# Substitutions in a minibinder against a DUF6630 protein

We started from a helical minibinder of 72 residues, modelled against a DUF6630 domain-containing protein from Actinomycetes.

Target sequence: MTAPARAALVAVATLLAPGVPQVAEHAAAAFDDQDAFLRAHAARLDERGIDEPFPLLPWIALVDVLTDHGLLAEFDGKEDPGEIVGGLRALRSAPAGDDPWTSLATSELSTYDFLEHAGNRLHDNGTALVVLDIESDCYPLVLVPAERGDELVGLAAAAGFAAEVLRRPS

Starting design: DRLYDRIARVPDEEIRERLLFIYNRYADLYRRYQRNGGRDDFGDRFASEKAFRRHLRRDLMREAWRERLLLR

Computed backbone of the complex, before any changes:
């Protein structure tokens, strides 16, 4: 275990869940002792196909605890845009109001292209749409202030993981 | 498909081939489920197509993550 990687993971958790120390504590528990974490959370991790230690476990622990706190929404690659919009709009981090949400639900784009489109609309409203990459066909999505998107990506990399701001380059 | 694209970029040919085999097997099971009117190969129904996708993903990711453990 490296102290800088752990500190970066805690910094990611703090950025995504300010004032909710349980999020950082949960991810750090998975970082510090994977065997204990697997025993404590066996049923939930089995639903993801996880039954042994592996490098992404702290990141997936972060995804799960953020979900529990209404700060992350996760969709597979075949989810309807309307379901995605509904899940994102329900997040505690979601911007208020009907714009940019109202026209997004009827898109005919593939899931990734839709997420880039949604990311552009959210960016225009000062919000970054960020995927936490768990190396699966799912998209664990968070919303942060647009000016903090690159910081989140850098912290994820410092922790040994990957995140991506979803938007189409201009 | 994002997972397919990630597997295709794995540089080690043997590992890439094993991951592609796993991925293609589960993609094939999903296509058969769709053709069979929402029943798996044993005729069992799932509560929804989304529930079936979750079921397959669990098994797919277990195998794929075990292969990544071999990469260390």
């Amino acid at each position: 275990m490296t102290a800088p990687a752990r500190a970066a993971l805690v910094a990611v958790a703090t950025l995504l869940a300010p004032g909710v120390p349980q999020v950082a504590e949960h991810a750090a528990a998975a970082f510090d002792d994977q065997d204990a974490f697997l025993r404590a959370h066996a049923a939930r991790l089995d639903e993801r196909g996880i039954d042994e230690p592996f490098p992404l476990l702290p990141w997936i622990a972060l995804v799960d605890v953020l979900t529990d706190h209404g700060l992350l929404a996760e969709f597979d690659g075949k989810e309807d845009p309307g379901e995605i919009v509904g899940g994102l709009r329900a997040l505690r981090s979601a911007p208020a109001g009907d714009d940019p949400w109202t026209s997004l639900a009827t898109s005919e784009l593939s899931t990734y292209d839709f997420l880039e489109h949604a990311g552009n609309r959210l960016h225009d409203n000062g919000t970054a749409l960020v995927v936490l990459d768990i190396e699966s066909d799912c998209y664990p999505l968070v919303l942060v202030p647009a000016e903090r998107g690159d910081e989140l990506v850098g912290l994820a990399a410092a922790a040994g993981f990957a995140a991506e701001v979803l938007r189409r380059p201009s | 498909d994002r997972l397919y694209d990630r597997i295709a970029r794995v540089p080690d040919e043997e590992i890439r081939e094993r991951l592609l085999f796993i991925y293609n097997r589960y993609a094939d099971l999903y296509r058969r489920y769709q053709r069979n009117g929402g029943r798996d190969d044993f005729g069992d129904r799932f509560a929804s197509e989304k529930a079936f996708r979750r079921h397959l993903r669990r098994d797919l990711m277990r195998e794929a993550w075990r292969e990544r453990l071999l990469l260390r």

The binder's third helix lay across an acidic, loop-rich surface. Its K50, R53, R57, R62, R66 and R68 formed salt bridges, while W65 and L69 rested against target F54. The first helix reached the target's stretch from D133 to Y139, and Y30 in the second helix touched target K78.

Every structure here was computed, and every rise, fall or lack of change in affinity was an estimate rather than a measurement. We compared each mutant with the template, the best design up to that point.

## 1. R57Y+L69H

With R57Y+L69H, predicted affinity fell sharply. In the template, R57 formed salt bridges with target D76 and D137 and lay against C138, while L69 touched target E52 and F54. The mutant could not be placed reliably. Tyrosine lacks arginine's charge and histidine is more polar than leucine, so either substitution could have been responsible.

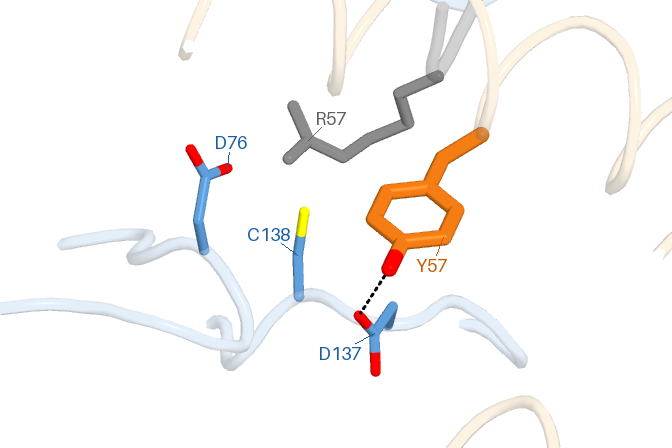
R57Y near target D76, D137 and C138, with the old side chain gray, the new one orange and target residues blue. The close-ups each come from a single predicted structure, whose polar contacts are dashed; the discussion ignores those that don't recur across predictions.

## 2. L3V+M61Y

Predicted affinity was much lower for L3V+M61Y. Binder L3 had rested on target S136 and D137, and M61 also met S136. No dependable binding geometry emerged. Valine may have been too short, or tyrosine too bulky, to fit around that loop.

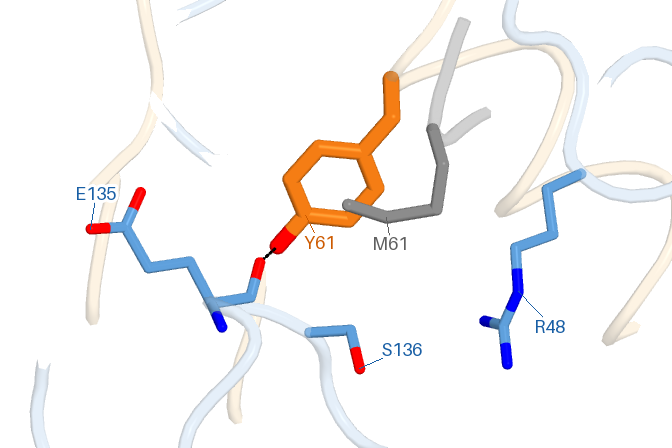
M61Y with target R48, E135 and S136.

## 3. R6L+R62F

R6L+R62F brought a large decrease in predicted affinity. Binder R6 had paired with target D133, and R62 with target D46 and D51. The mutant's position was uncertain. Hydrophobic side chains cannot form salt bridges, so leaving those carboxylates without their partners was a plausible cost.

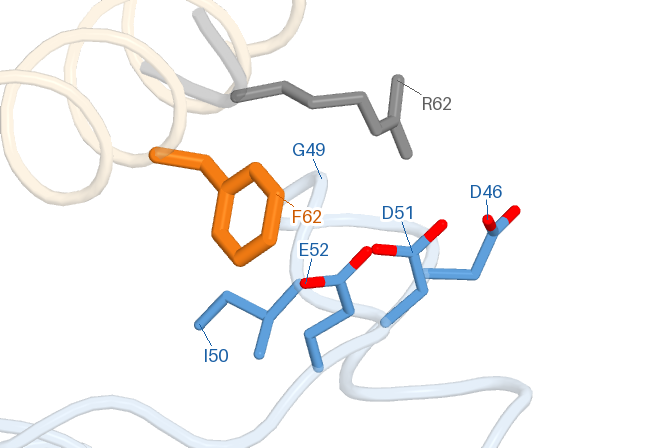
R62F beside target D46, G49 and D51.

## 4. M61L+R72Q

For M61L+R72Q, predicted affinity fell steeply. Binder M61 had leaned on target S136, whereas the terminal R72 only grazed target P53. No clear complex was obtained. Branched leucine may have fitted less well than flexible methionine, although the binder also lost a positive charge.

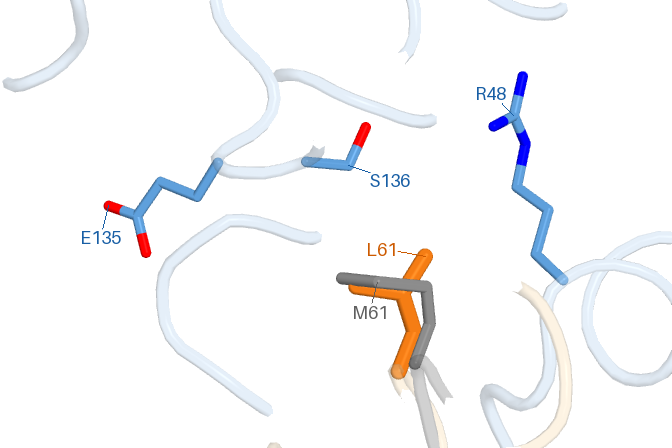
M61L alongside target R48, E135 and S136.

## 5. R2W+R57N

Predicted affinity decreased with R2W+R57N. Binder R2 had lain against target Y139, and R57 had bridged target D76 and D137. How the mutant sat remained unresolved. Asparagine, like tyrosine earlier, left position 57 uncharged, but the large tryptophan at position 2 could also have contributed.

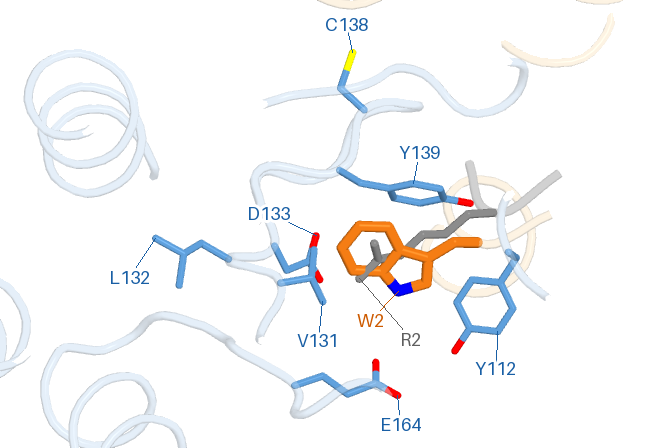
R2W amid target V131, D133, C138 and Y139.

## 6. R66F+R72S

R66F+R72S had lower predicted affinity. Binder R66 had formed salt bridges with target D51 and E52, while R72 sat at the fringe. The mutant found no well-defined placement. Phenylalanine offers little to neighbouring carboxylates, and removing both arginines probably weakened attraction to the acidic surface.

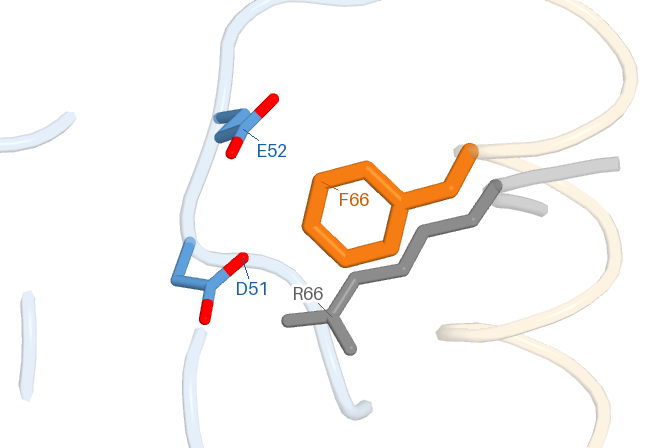
R66F next to target D51 and E52.

## 7. R2K+R58Y

Predicted affinity dropped far below the template's with R2K+R58Y. Binder R2 had contacted target Y139, and R58 had lain along target D46 and E47. The new arrangement was too uncertain to inspect. Lysine kept the charge but lost arginine's flat guanidinium group, while tyrosine put a neutral ring beside acidic residues. Either could have mattered.

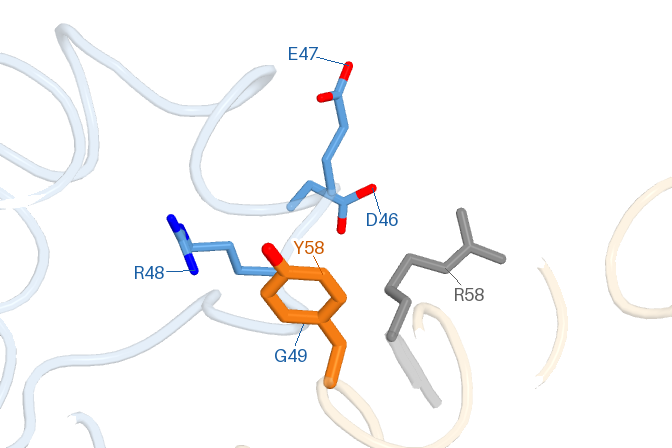
R58Y laid onto the template's pose, near target D46 and E47.

## 8. R53E+W65M

The pair R53E+W65M decreased predicted affinity greatly. Binder R53 had paired with target D76, and W65 had covered the hydrophobic target residues I50, F54 and I60. No trustworthy pose resulted. Glutamate could have repelled D76, and methionine would probably have covered less of the patch than tryptophan's broad ring.

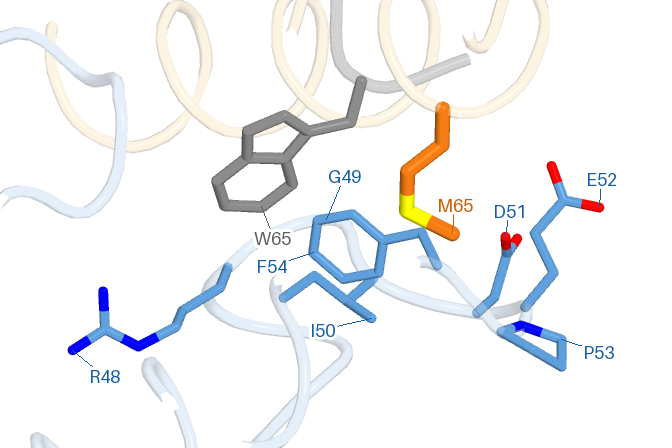
W65M with target I50, F54 and nearby loop residues.

## 9. R57E+R62G

With R57E+R62G, predicted affinity was far lower. These binder arginines had engaged separate acidic pairs on the target, D76 with D137 and D46 with D51. The mutant did not settle convincingly. Glutamate reversed the charge at position 57, while glycine removed a side chain and may have loosened the helix.

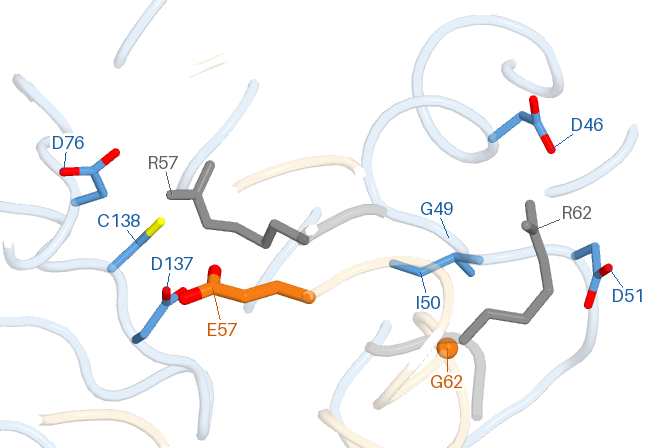
R57E+R62G laid onto the template's pose, near target D46, D51, D76 and D137.

## 10. R58H+R68N

A steep fall in predicted affinity followed R58H+R68N. Binder R58 had rested on target D46 and E47, and R68 had formed a salt bridge with target E135. The binding mode became unclear. Both replacements were shorter and largely uncharged, which probably suited these acidic neighbours poorly.

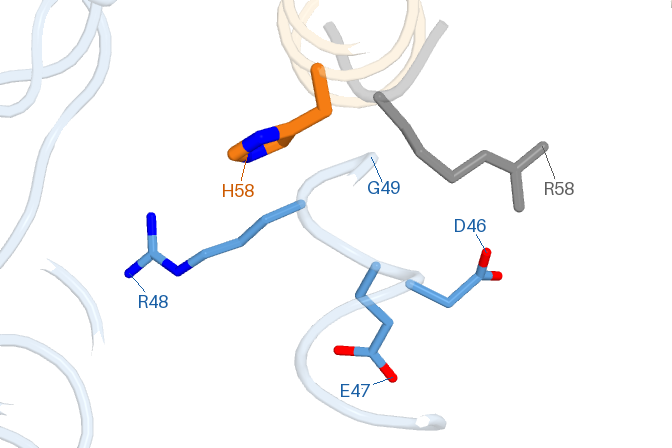
R58H laid onto the template's pose, beside target D46 and E47.

## 11. M61L+R72Y

Predicted affinity decreased sharply for M61L+R72Y. The template's M61 had touched target S136, with R72 only brushing target P53, and this mutant also lacked a reliable placement. Both M61L mutants fell heavily, and R66F+R72S less so. That cast suspicion on leucine at position 61, though it was never tested alone. The starting design was still the template.

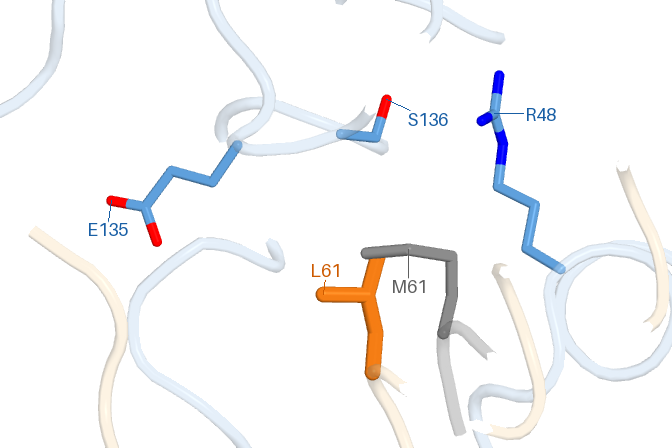
M61L near target R48, E135 and S136.

## 12. L60I+L69Y

With L60I+L69Y, predicted affinity rose sharply. Binder position 60 made no lasting target contact before or after. L69 had touched target E52 and F54, whereas Y69 lay against F54, P55, L56 and E135 and hydrogen-bonded to E135. Tyrosine's ring could cover a nonpolar surface while its hydroxyl reached a polar partner, making it the likelier contributor, although it was not isolated.

Elsewhere, binder L70 gained contacts with target E52 and F54, and W65 hydrogen-bonded to the backbone of target I134. Binder R2 lost its contact with target Y139, and L3 came away from S136 and D137. This mutant became the template.

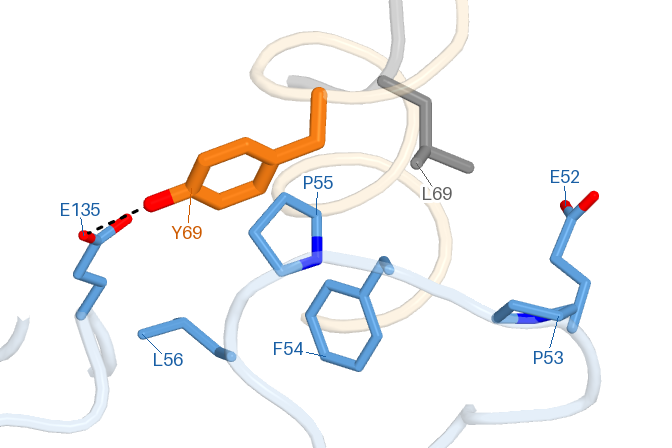
L69Y among target F54, P55, L56 and E135.

## 13. E13P+H55N

Predicted affinity was much lower with E13P+H55N. Neither binder position touched the target steadily, before or after, yet the pose shifted. Binder R2 gained hydrogen bonds to the backbone of target S136 and C138. Meanwhile, binder Y30, R58 and W65 lost interactions with target K78, D46 and R48, respectively. Proline restricts the backbone and asparagine is a weak helix former, so altered helix geometry was a possible cause. We kept the template.

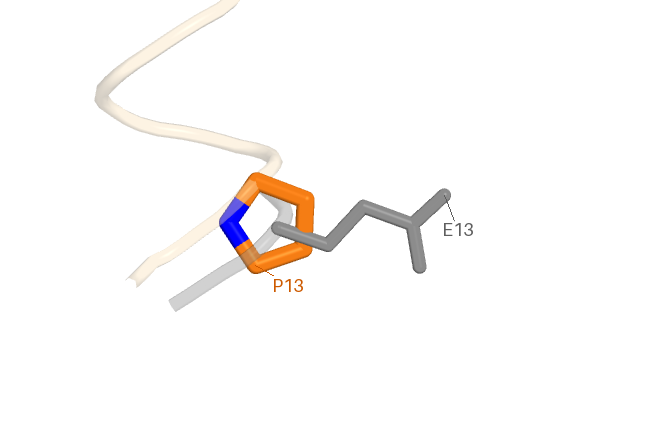
E13P with the old binder laid onto the new pose and no target residue close enough to draw.

## 14. Q34V+A64I

Q34V+A64I increased predicted affinity. Neither the old nor the new side chains held a contact with the target. Elsewhere, binder R2 gained a salt bridge with target D133 and returned to Y139, and R66 paired with target D51. Binder R6 and W65 lost hydrogen bonds to the target backbone, and W65 left target R48.

These exchanges did not clearly explain the rise. The more hydrophobic side chains may have improved packing within the binder. Both substitutions joined L60I+L69Y in the template.

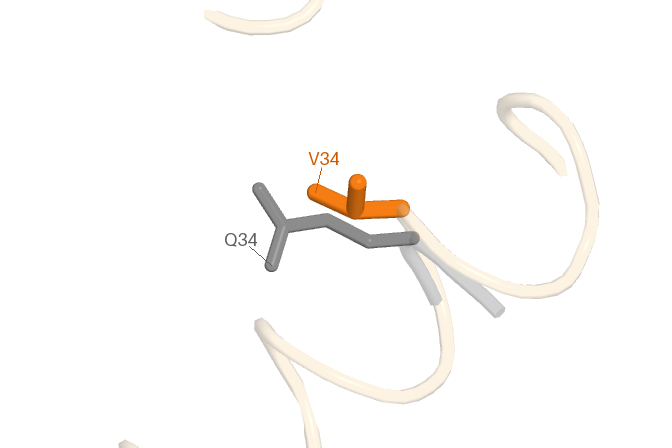
Q34V, with no target residue near enough to be drawn.

## 15. R9A+Y30W

For R9A+Y30W, predicted affinity fell a long way. Binder position 9 had no persistent target contact in either form. Y30 had rested on target K78, but W30 did not, and binder R2 lost its salt bridge with target D133. Binder R53 gained a bridge to target E79, and W65 recovered its contacts with target R48 and the I134 backbone, evidently without compensating. The bulkier tryptophan or the missing arginine may have disturbed how the helices sat. Neither substitution was kept.

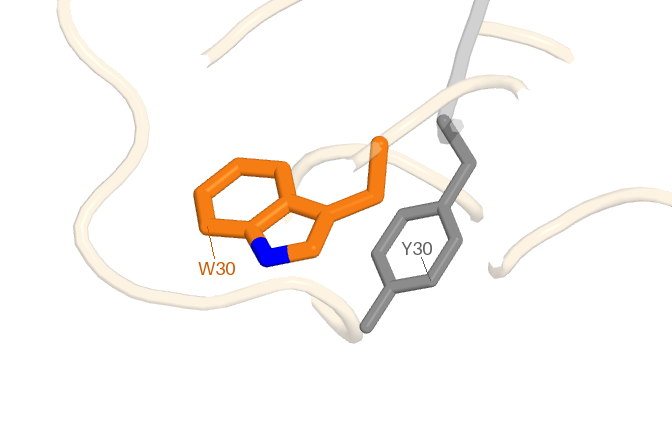
Y30W with the old binder laid onto the new pose and no target residue within drawing range.

## What the predictions favored

The best design carried Q34V+L60I+A64I+L69Y. Its predicted affinity was much higher than the starting design's, and its interface was modelled with confidence.

Final design: DRLYDRIARVPDEEIRERLLFIYNRYADLYRRYVRNGGRDDFGDRFASEKAFRRHLRRDIMREIWRERYLLR

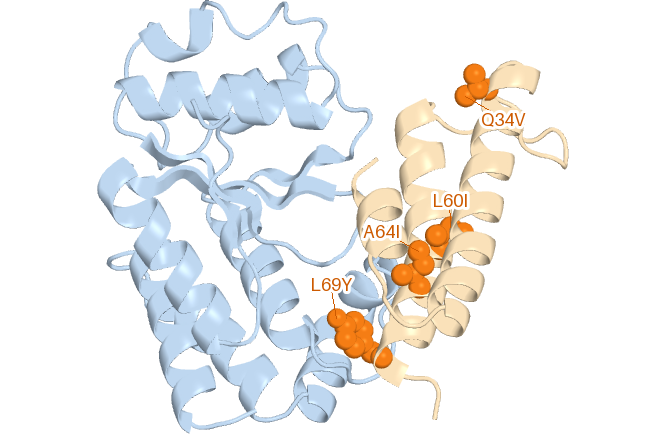
The final complex, with the target pale blue, the binder pale orange and the side chains that differ from the start as orange spheres.

The predictions favored long, positively charged side chains facing the target's carboxylates. Binder R53 and R57 paired with target D76, and R57 also with D137. Binder K50 met target E79, R58 met D46, R66 met D51 and E52, R68 met E135, and R2 and R6 shared D133.

They also favored aromatic residues over the hydrophobic patch around target F54: tryptophan at binder position 65, and tyrosine at 69, which could also hydrogen-bond to target E135. Binder L3 and M61 fitted against target S136, and Y30 against K78. Away from the interface, the preferred design had branched hydrophobic residues at 34, 60 and 64.

Because every substitution was tested in a pair, the cautions applied to combinations. The predictions argued against mutants that neutralized or reversed interface arginines, shrank W65, replaced M61 or Y30, or put proline into the second helix.